# Shaping a minibinder to a bacterial protein's loops and strands

An isoleucine flanked by two glycines was the most distinctive residue of this site, a bulky hydrophobic side chain between neighbours that have none. It belonged to a carboxypeptidase regulatory-like domain-containing protein from Alcaligenaceae, the target of a 65-residue minibinder. Every structure and binding effect described here was predicted by computer, and none was measured.

Target sequence: MLKTRTRNHALSKAAASLCLVIGALASTAAWAQLPPTQTQNGVEYVSGGIGKEESDAFKAAQSQYPLALTFASQAQGSPAVAYAGNVQVVVRDEHDANVLNVTSPGPLFLARLSPGKYKVFATYEGETQSKQITIASEGSVDIRFLWKRPASGAD

Starting binder: MKLTDKEFKEFVKSLLEEAKKNADPKYPIIMFEYEPIKEGYYKVTLEYRKGGKRVVRRYKIEVID

The predicted pose of the binder on its target:
Amino acid sequence: MLKTRTRNHALSKAAASLCLVIGALASTAAWAQLPPTQTQNGVEYVSGGIGKEESDAFKAAQSQYPLALTFASQAQGSPAVAYAGNVQVVVRDEHDANVLNVTSPGPLFLARLSPGKYKVFATYEGETQSKQITIASEGSVDIRFLWKRPASGAD
Amino acid sequence: MKLTDKEFKEFVKSLLEEAKKNADPKYPIIMFEYEPIKEGYYKVTLEYRKGGKRVVRRYKIEVID
Repeated sequence: MLKTRTRNHALSKAAASLCLVIGALASTAAWAQLPPTQTQNGVEYVSGGIGKEESDAFKAAQSQYPLALTFASQAQGSPAVAYAGNVQVVVRDEHDANVLNVTSPGPLFLARLSPGKYKVFATYEGETQSKQITIASEGSVDIRFLWKRPASGAD
Repeated sequence: MKLTDKEFKEFVKSLLEEAKKNADPKYPIIMFEYEPIKEGYYKVTLEYRKGGKRVVRRYKIEVID
């Protein structure tokens, strides 16, 4: 019962791994849904989520990644919540080593962190928020960052 | 504006590139947001500072594919 997400991971991992190894040779299958994964300090990640097709792809893949981040903002005096882009993401392990330091162009971010404790820092419009998280050997942690910003005039 | 999903992605990319190129180096903060109004309709806001002044660009976009 607790293994439903593991089955999907096995299929995805096998295909993605083989494509990346052969894909340095065969230039990755043209997956129009997710952007190409990237790696920093041995951590695979993907960032974006701009447009309906890409956003849907991130949501569909979210449960297969140990860490999923969503970035949003809300102007004071408005009930509307917007997707935020251009967010700097820093992930530090429990030894304060940066394992990720990247700027996400869109509101959605996925990372394949090893099990352990981490601090996640997200900076939007010069304001940094942080959260401590624990990554288990299975499952996904879904974290949402929300910035409440001053109303900028009529908007 | 009416854009396909692909054109919308490229439009957003070009707005971000403009902001990064033109933002004041001493205040390089870029605000970029898009708000879904209803399925296929977005308000896009880009804000940055240049020469100490706010530059604000706002668009209403209908995504048609």

The binder's first helix lay against that isoleucine, the target's Ile50, and neighbouring Gly51. Its second strand formed backbone hydrogen bonds with the target's Tyr83 and Gly85. Each trial made one or two replacements in the parent, meaning the best design up to that point.

## 1. Positions 8 and 32

The binder received tyrosine in place of Phe8 and leucine in place of Phe32. Predicted affinity for the target worsened.

In the parent, helix residue Phe8 rested on the target's Gly51, while strand residue Phe32 lay on target Gly85 and made backbone hydrogen bonds to Gly85 and Tyr124. The variant could not be placed reliably on the target. Either the added hydroxyl or the lost ring might have disturbed packing, but the pair could not be separated.

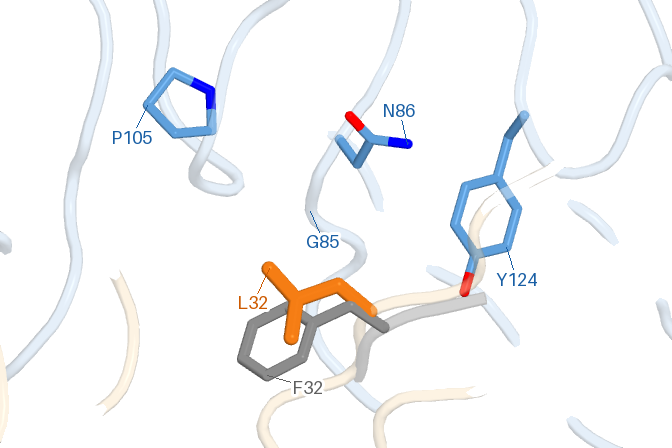
Leucine in place of Phe32 near Gly85, Asn86, Pro105 and Tyr124, with the old side chain gray, the new one orange and target residues blue. Here and below, any dashes link polar atoms that lie close in one sampled model; the text counts only contacts that most of the models share.

## 2. Positions 31 and 58

A variant with asparagine in place of Met31 and histidine in place of Arg58 was compared with the parent. Its predicted binding was judged equivalent.

Met31, on the second strand, touched the target's Glu125. Asparagine kept that contact and added a hydrogen bond, although binder Glu33 now lay near the like charge of Glu125. On the fourth strand, neither residue at position 58 engaged the target consistently. The parent was retained.

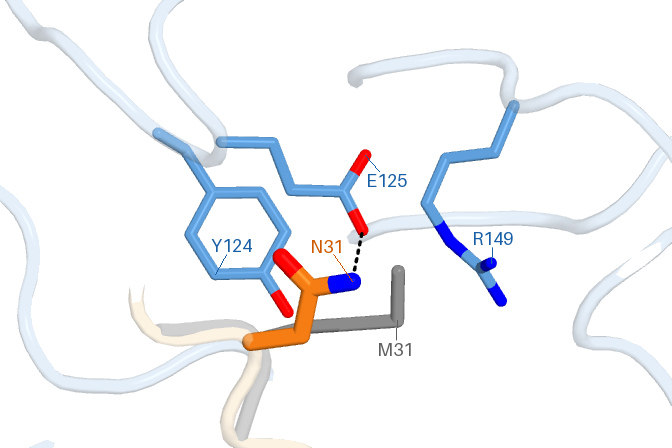
Asparagine in place of Met31, with target Tyr124, Glu125 and Arg149.

## 3. Positions 33 and 34

With glutamine in place of Glu33 and phenylalanine in place of Tyr34, the modelled association seemed to hold.

Glutamine preserved this strand position's hydrogen bonds to the target's Ser73 and Tyr124 and its contact with Ala82, but gave up a salt bridge to Arg149. Phenylalanine lost the hydrogen bond to target Gly49, stayed against Tyr83 and Pro107, and reached Ile50. Neither the charge nor the hydroxyl therefore looked essential in this combination. The parent stood.

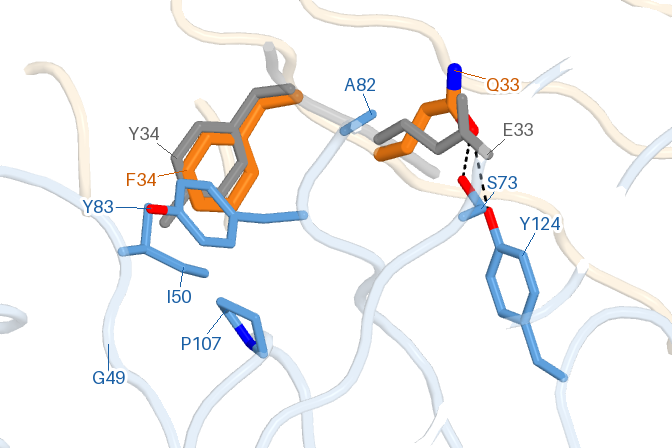
Glutamine in place of Glu33 and phenylalanine in place of Tyr34, with target Gly49, Ile50, Ser73, Tyr83, Pro107 and Tyr124.

## 4. Position 13

Arginine was entered in place of Lys13. Predicted affinity was maintained.

Lys13, on the first helix, had no lasting contact with the target. Arginine reached the target's Ile50 and formed a salt bridge with Glu54. Binder Lys9 already paired with that glutamate, so a second positive partner may have had little to add. The replacement was not kept.

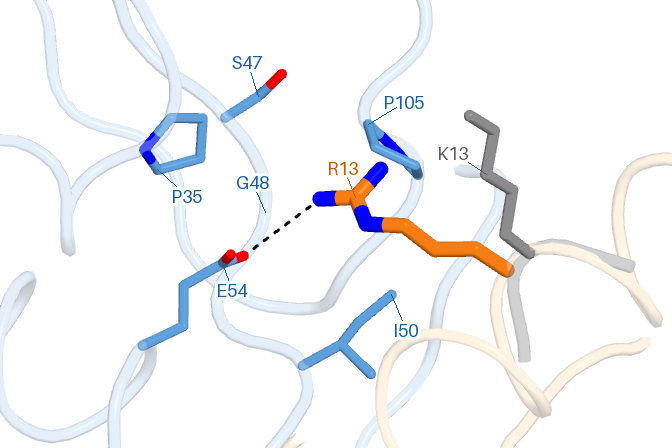
Arginine in place of Lys13, with target Ile50, Glu54 and Pro105.

## 5. Position 16

The variant with serine in place of Leu16 was set against the parent. Its computed binding was judged worse.

Leu16 only grazed the target's Asn86 and Pro105, yet the serine variant had no dependable bound structure. A small polar side chain may have weakened the helix or its hydrophobic packing against the rest of the binder.

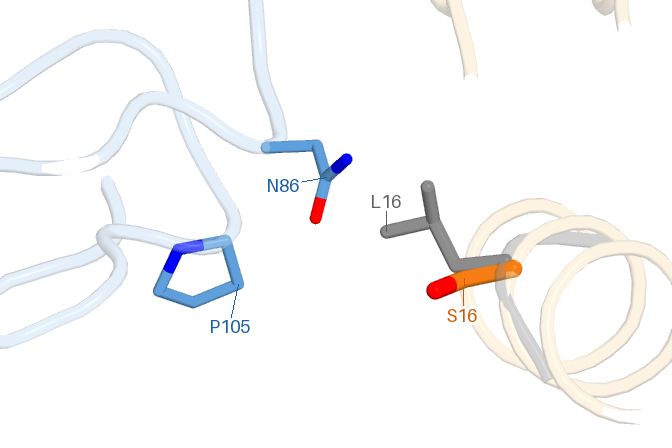
Serine in place of Leu16, laid onto the parent's pose beside target Asn86 and Pro105.

## 6. Position 33

With proline in place of Glu33, the predicted association seemed to deteriorate.

Glutamate had bonded to the target's Ser73, Tyr124 and Arg149, whereas the proline variant gave no convincing complex. Proline offers no polar side chain, lacks a backbone amide hydrogen and fits poorly within a strand. It probably disturbed both those bonds and the backbone pairing on either side.

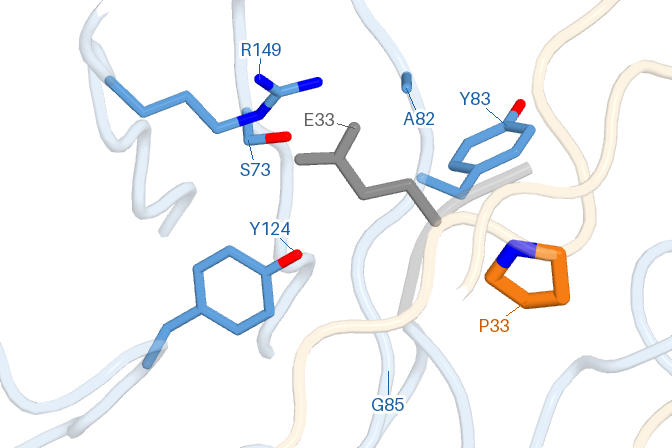
Proline in place of Glu33, laid onto the parent's pose near target Ser73, Ala82, Tyr124 and Arg149.

## 7. Positions 32 and 58

This trial put alanine in place of both Phe32 and Arg58. Computed affinity stayed about level.

Ala32 kept the contact with target Gly85 and both backbone hydrogen bonds, while position 58 remained disengaged. Binder Glu33 lost its bond to target Tyr124 but settled against Ser73, and binder Tyr34 switched its hydrogen bond from target Gly49 to Pro105. Position 32 thus appeared to work mainly through its backbone, making loss of the ring alone an unlikely explanation for trial 1. The parent was unchanged.

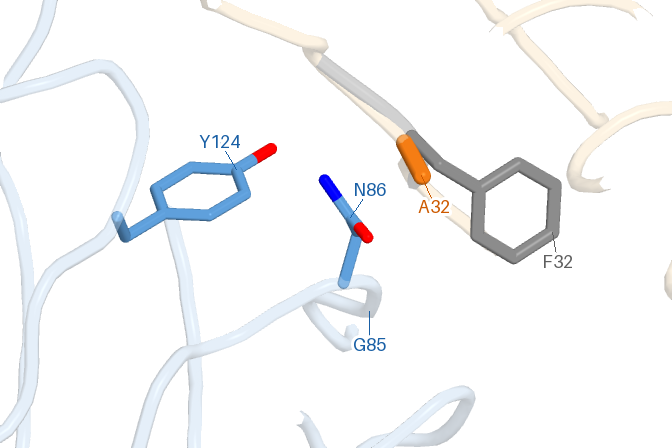
Alanine in place of Phe32, with target Gly85, Asn86 and Tyr124.

## 8. Position 47

The variant carrying serine in place of Glu47 was weighed against the parent. Its predicted binding was judged comparable.

Neither side chain made a steady target contact from this spot on the third strand, which probably explained the indifference. Glutamate stayed.

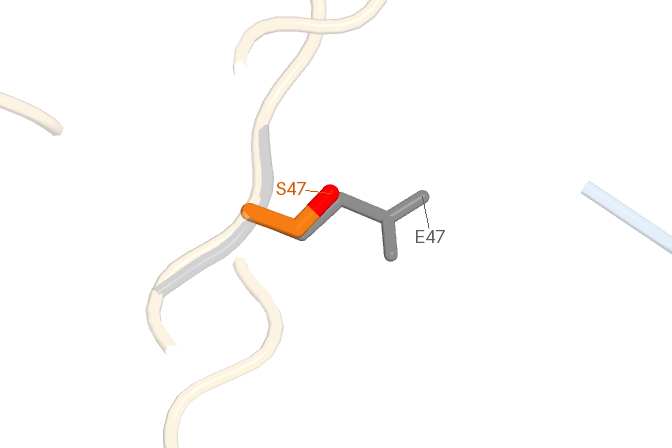
Serine in place of Glu47, with the old binder laid onto the new pose and no target residue close enough to draw.

## 9. Position 34

With glutamate in place of Tyr34, the modelled association appeared to weaken.

The tyrosine ring had lain against the target's Tyr83 and Pro107, and the glutamate variant found no reliable placement. Since phenylalanine had been tolerated, the likely problem was trading an aromatic surface for a charge that is costly to bury.

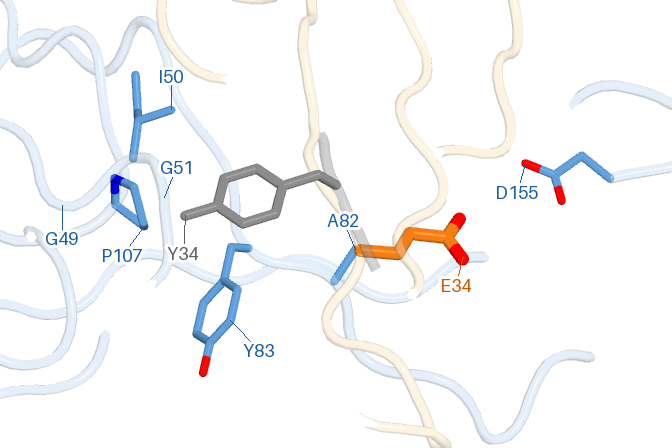
Glutamate in place of Tyr34, laid onto the parent's pose near target Gly49, Ile50, Tyr83 and Pro107.

## 10. Positions 32 and 58

Tyrosine went in place of Phe32, and glutamate in place of Arg58. Predicted affinity fell.

No trustworthy complex emerged to compare with the parent's, in which Phe32 lay on target Gly85 and Arg58 had no steady partner. Both positions had accepted alanine, so an unwelcome hydroxyl or negative charge was more plausible than a missing side chain. Which mattered remained unknown.

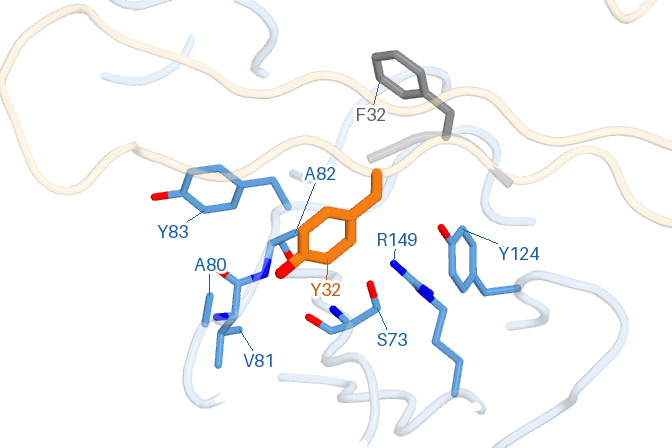
Tyrosine in place of Phe32, laid onto the parent's pose, with target Ser73, Ala82, Tyr83, Tyr124 and Arg149.

## 11. Position 33

The variant with isoleucine in place of Glu33 was assessed against the parent. Its modelled binding was judged poorer.

The bound arrangement again became uncertain. Isoleucine suits strands, but its side chain cannot hydrogen-bond to the target's Ser73 or Tyr124. Taken with glutamine and proline, this suggested that the position needed a polar tip more than a charge.

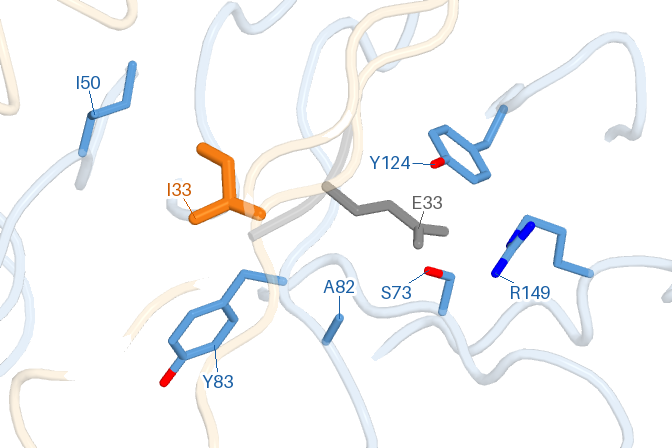
Isoleucine in place of Glu33, with target Ser73, Ala82, Tyr124 and Arg149.

## 12. Position 16

With methionine in place of Leu16, the predicted association seemed to hold steady.

Methionine rested on the target's Asn86, which leucine had only brushed. Its success relative to serine suggested that this helix position needed hydrophobic bulk, with some freedom of shape. Leucine was retained.

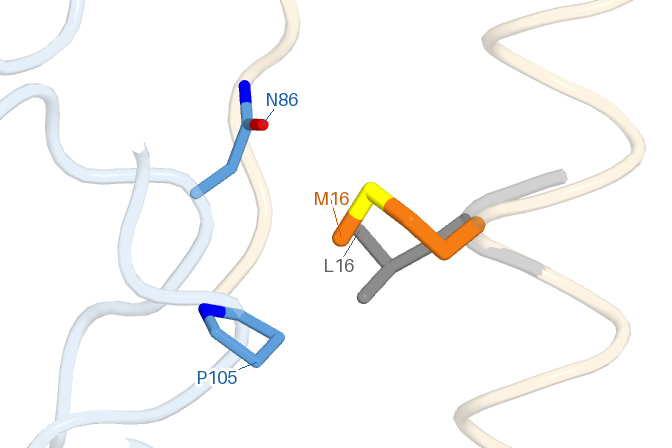
Methionine in place of Leu16, with target Asn86 and Pro105.

## 13. Positions 29 and 31

The binder took aspartate in place of Ile29 and leucine in place of Met31. Predicted affinity improved.

Loop residue Ile29 had touched the target's Glu125 and Gly126, and aspartate kept only the first contact. Leu31 stayed against Glu125, added a backbone hydrogen bond to it and reached target Arg149. Elsewhere, binder Glu33 settled against target Ser73, binder Arg54 formed a salt bridge with target Asp155, and binder Arg58 bonded to target Ser152.

The strand may have seated more closely, though neither replacement could be credited alone. Both passed into the new parent.

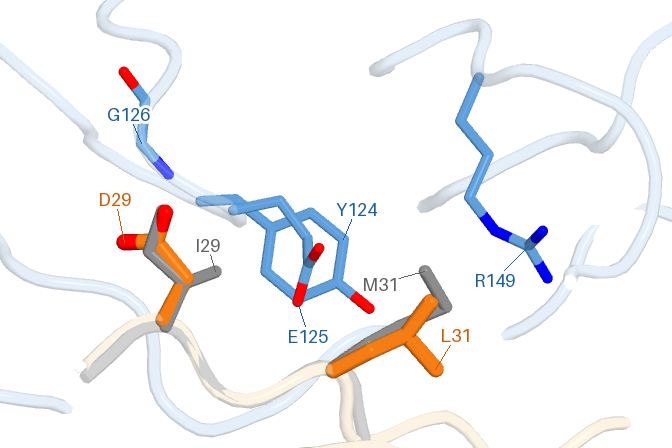
Aspartate in place of Ile29 and leucine in place of Met31, with target Tyr124, Glu125, Gly126 and Arg149.

## 14. Position 20

The variant with glutamate in place of Lys20 was compared with this parent. Its predicted binding was judged weaker.

Lys20, on the first helix, had scarcely met the target's Asn86, and the variant could not be positioned with confidence. So slight a contact did not explain the result. Reversing the charge may have created repulsion with the binder's own Glu17.

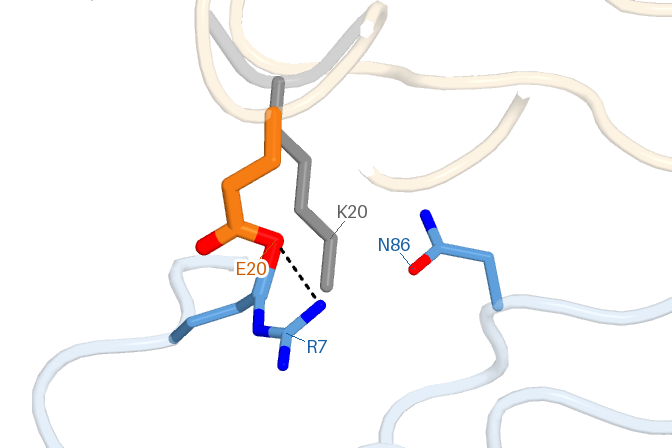
Glutamate in place of Lys20, with target Arg7 and Asn86.

## 15. Position 9

With alanine in place of Lys9, the modelled association seemed to improve greatly.

Lysine had touched the target's Ile50 and paired with Glu54. Alanine kept the Ile50 contact, and binder Lys13 took over the salt bridge. Binder Phe32 now reached Ile50 too, and binder Arg58 met target Ala154, although the bridge from binder Arg54 to target Asp155 disappeared.

A small, helix-favoring side chain probably let the binder close around Ile50 while Glu54 still had a partner. The replacement was carried forward.

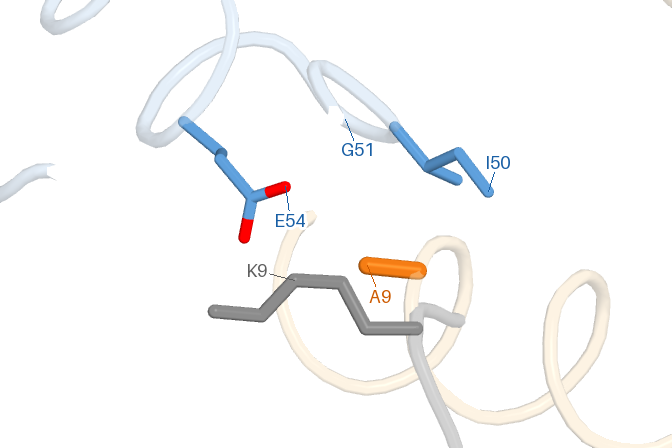
Alanine in place of Lys9, with target Ile50, Gly51 and Glu54.

## 16. Position 35

Arginine was entered in place of Glu35. Predicted affinity rose by a large margin.

On the second strand, glutamate had touched the target's Ala80 and Ala82, and arginine covered Val81 as well. Binder Thr45, Glu47 and Val56 all gained contact with target Ala154, while binder Pro36 left target Tyr83. Arginine formed no salt bridge with the target, so the gain may have come from its longer reach and a better seating of the binder's sheet. It was kept.

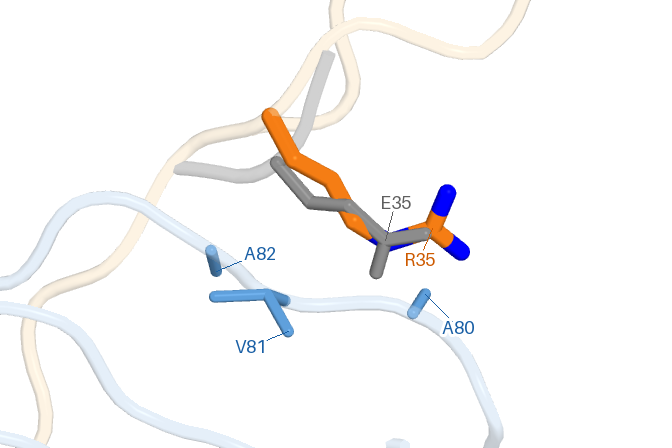
Arginine in place of Glu35, with target Ala80, Val81 and Ala82.

## The resulting design

The best design combined Ala9, Asp29, Leu31 and Arg35. It was predicted to bind far better than the starting binder, with a confidently modelled interface.

Final binder: MKLTDKEFAEFVKSLLEEAKKNADPKYPDILFEYRPIKEGYYKVTLEYRKGGKRVVRRYKIEVID

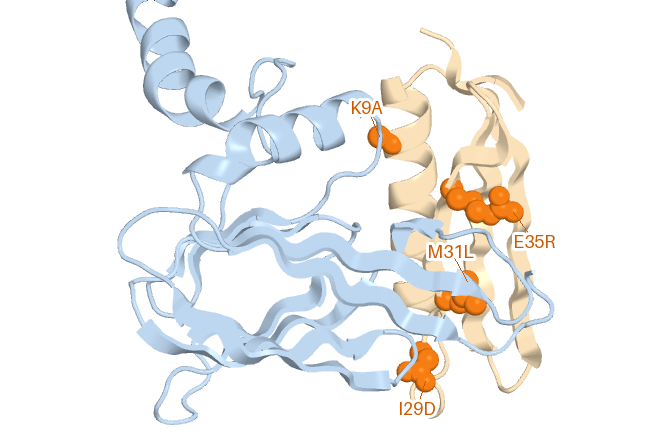
The whole final complex, with the target pale blue, the binder pale orange and the side chains that differ from the start as orange spheres.

## What this target wants

The predictions favored an intact second strand, with binder positions 32 and 34 pairing with the backbone of the target's Gly85 and Tyr83. They preferred glutamate or glutamine at 33, facing target Ser73 and Tyr124, and an aromatic ring at 34, against target Tyr83 and Pro107. Arginine was favored at 35, along target Ala80 to Ala82, and Asp29 with Leu31 as a pair beside target Glu125. The third and fourth strands added contacts around target Ala154.

On the helix, the models favored alanine at 9 beside Val12, both against target Ile50, with Lys13 meeting target Glu54 and leucine or methionine at 16. They disfavored serine at 16, glutamate at 20 or 34, and proline or isoleucine at 33. Tyr8 with Leu32, and Tyr32 with Glu58, were disfavored as pairs. An extra salt bridge or hydrogen bond did not ensure better predicted binding, and the largest gains accompanied closer packing across several positions.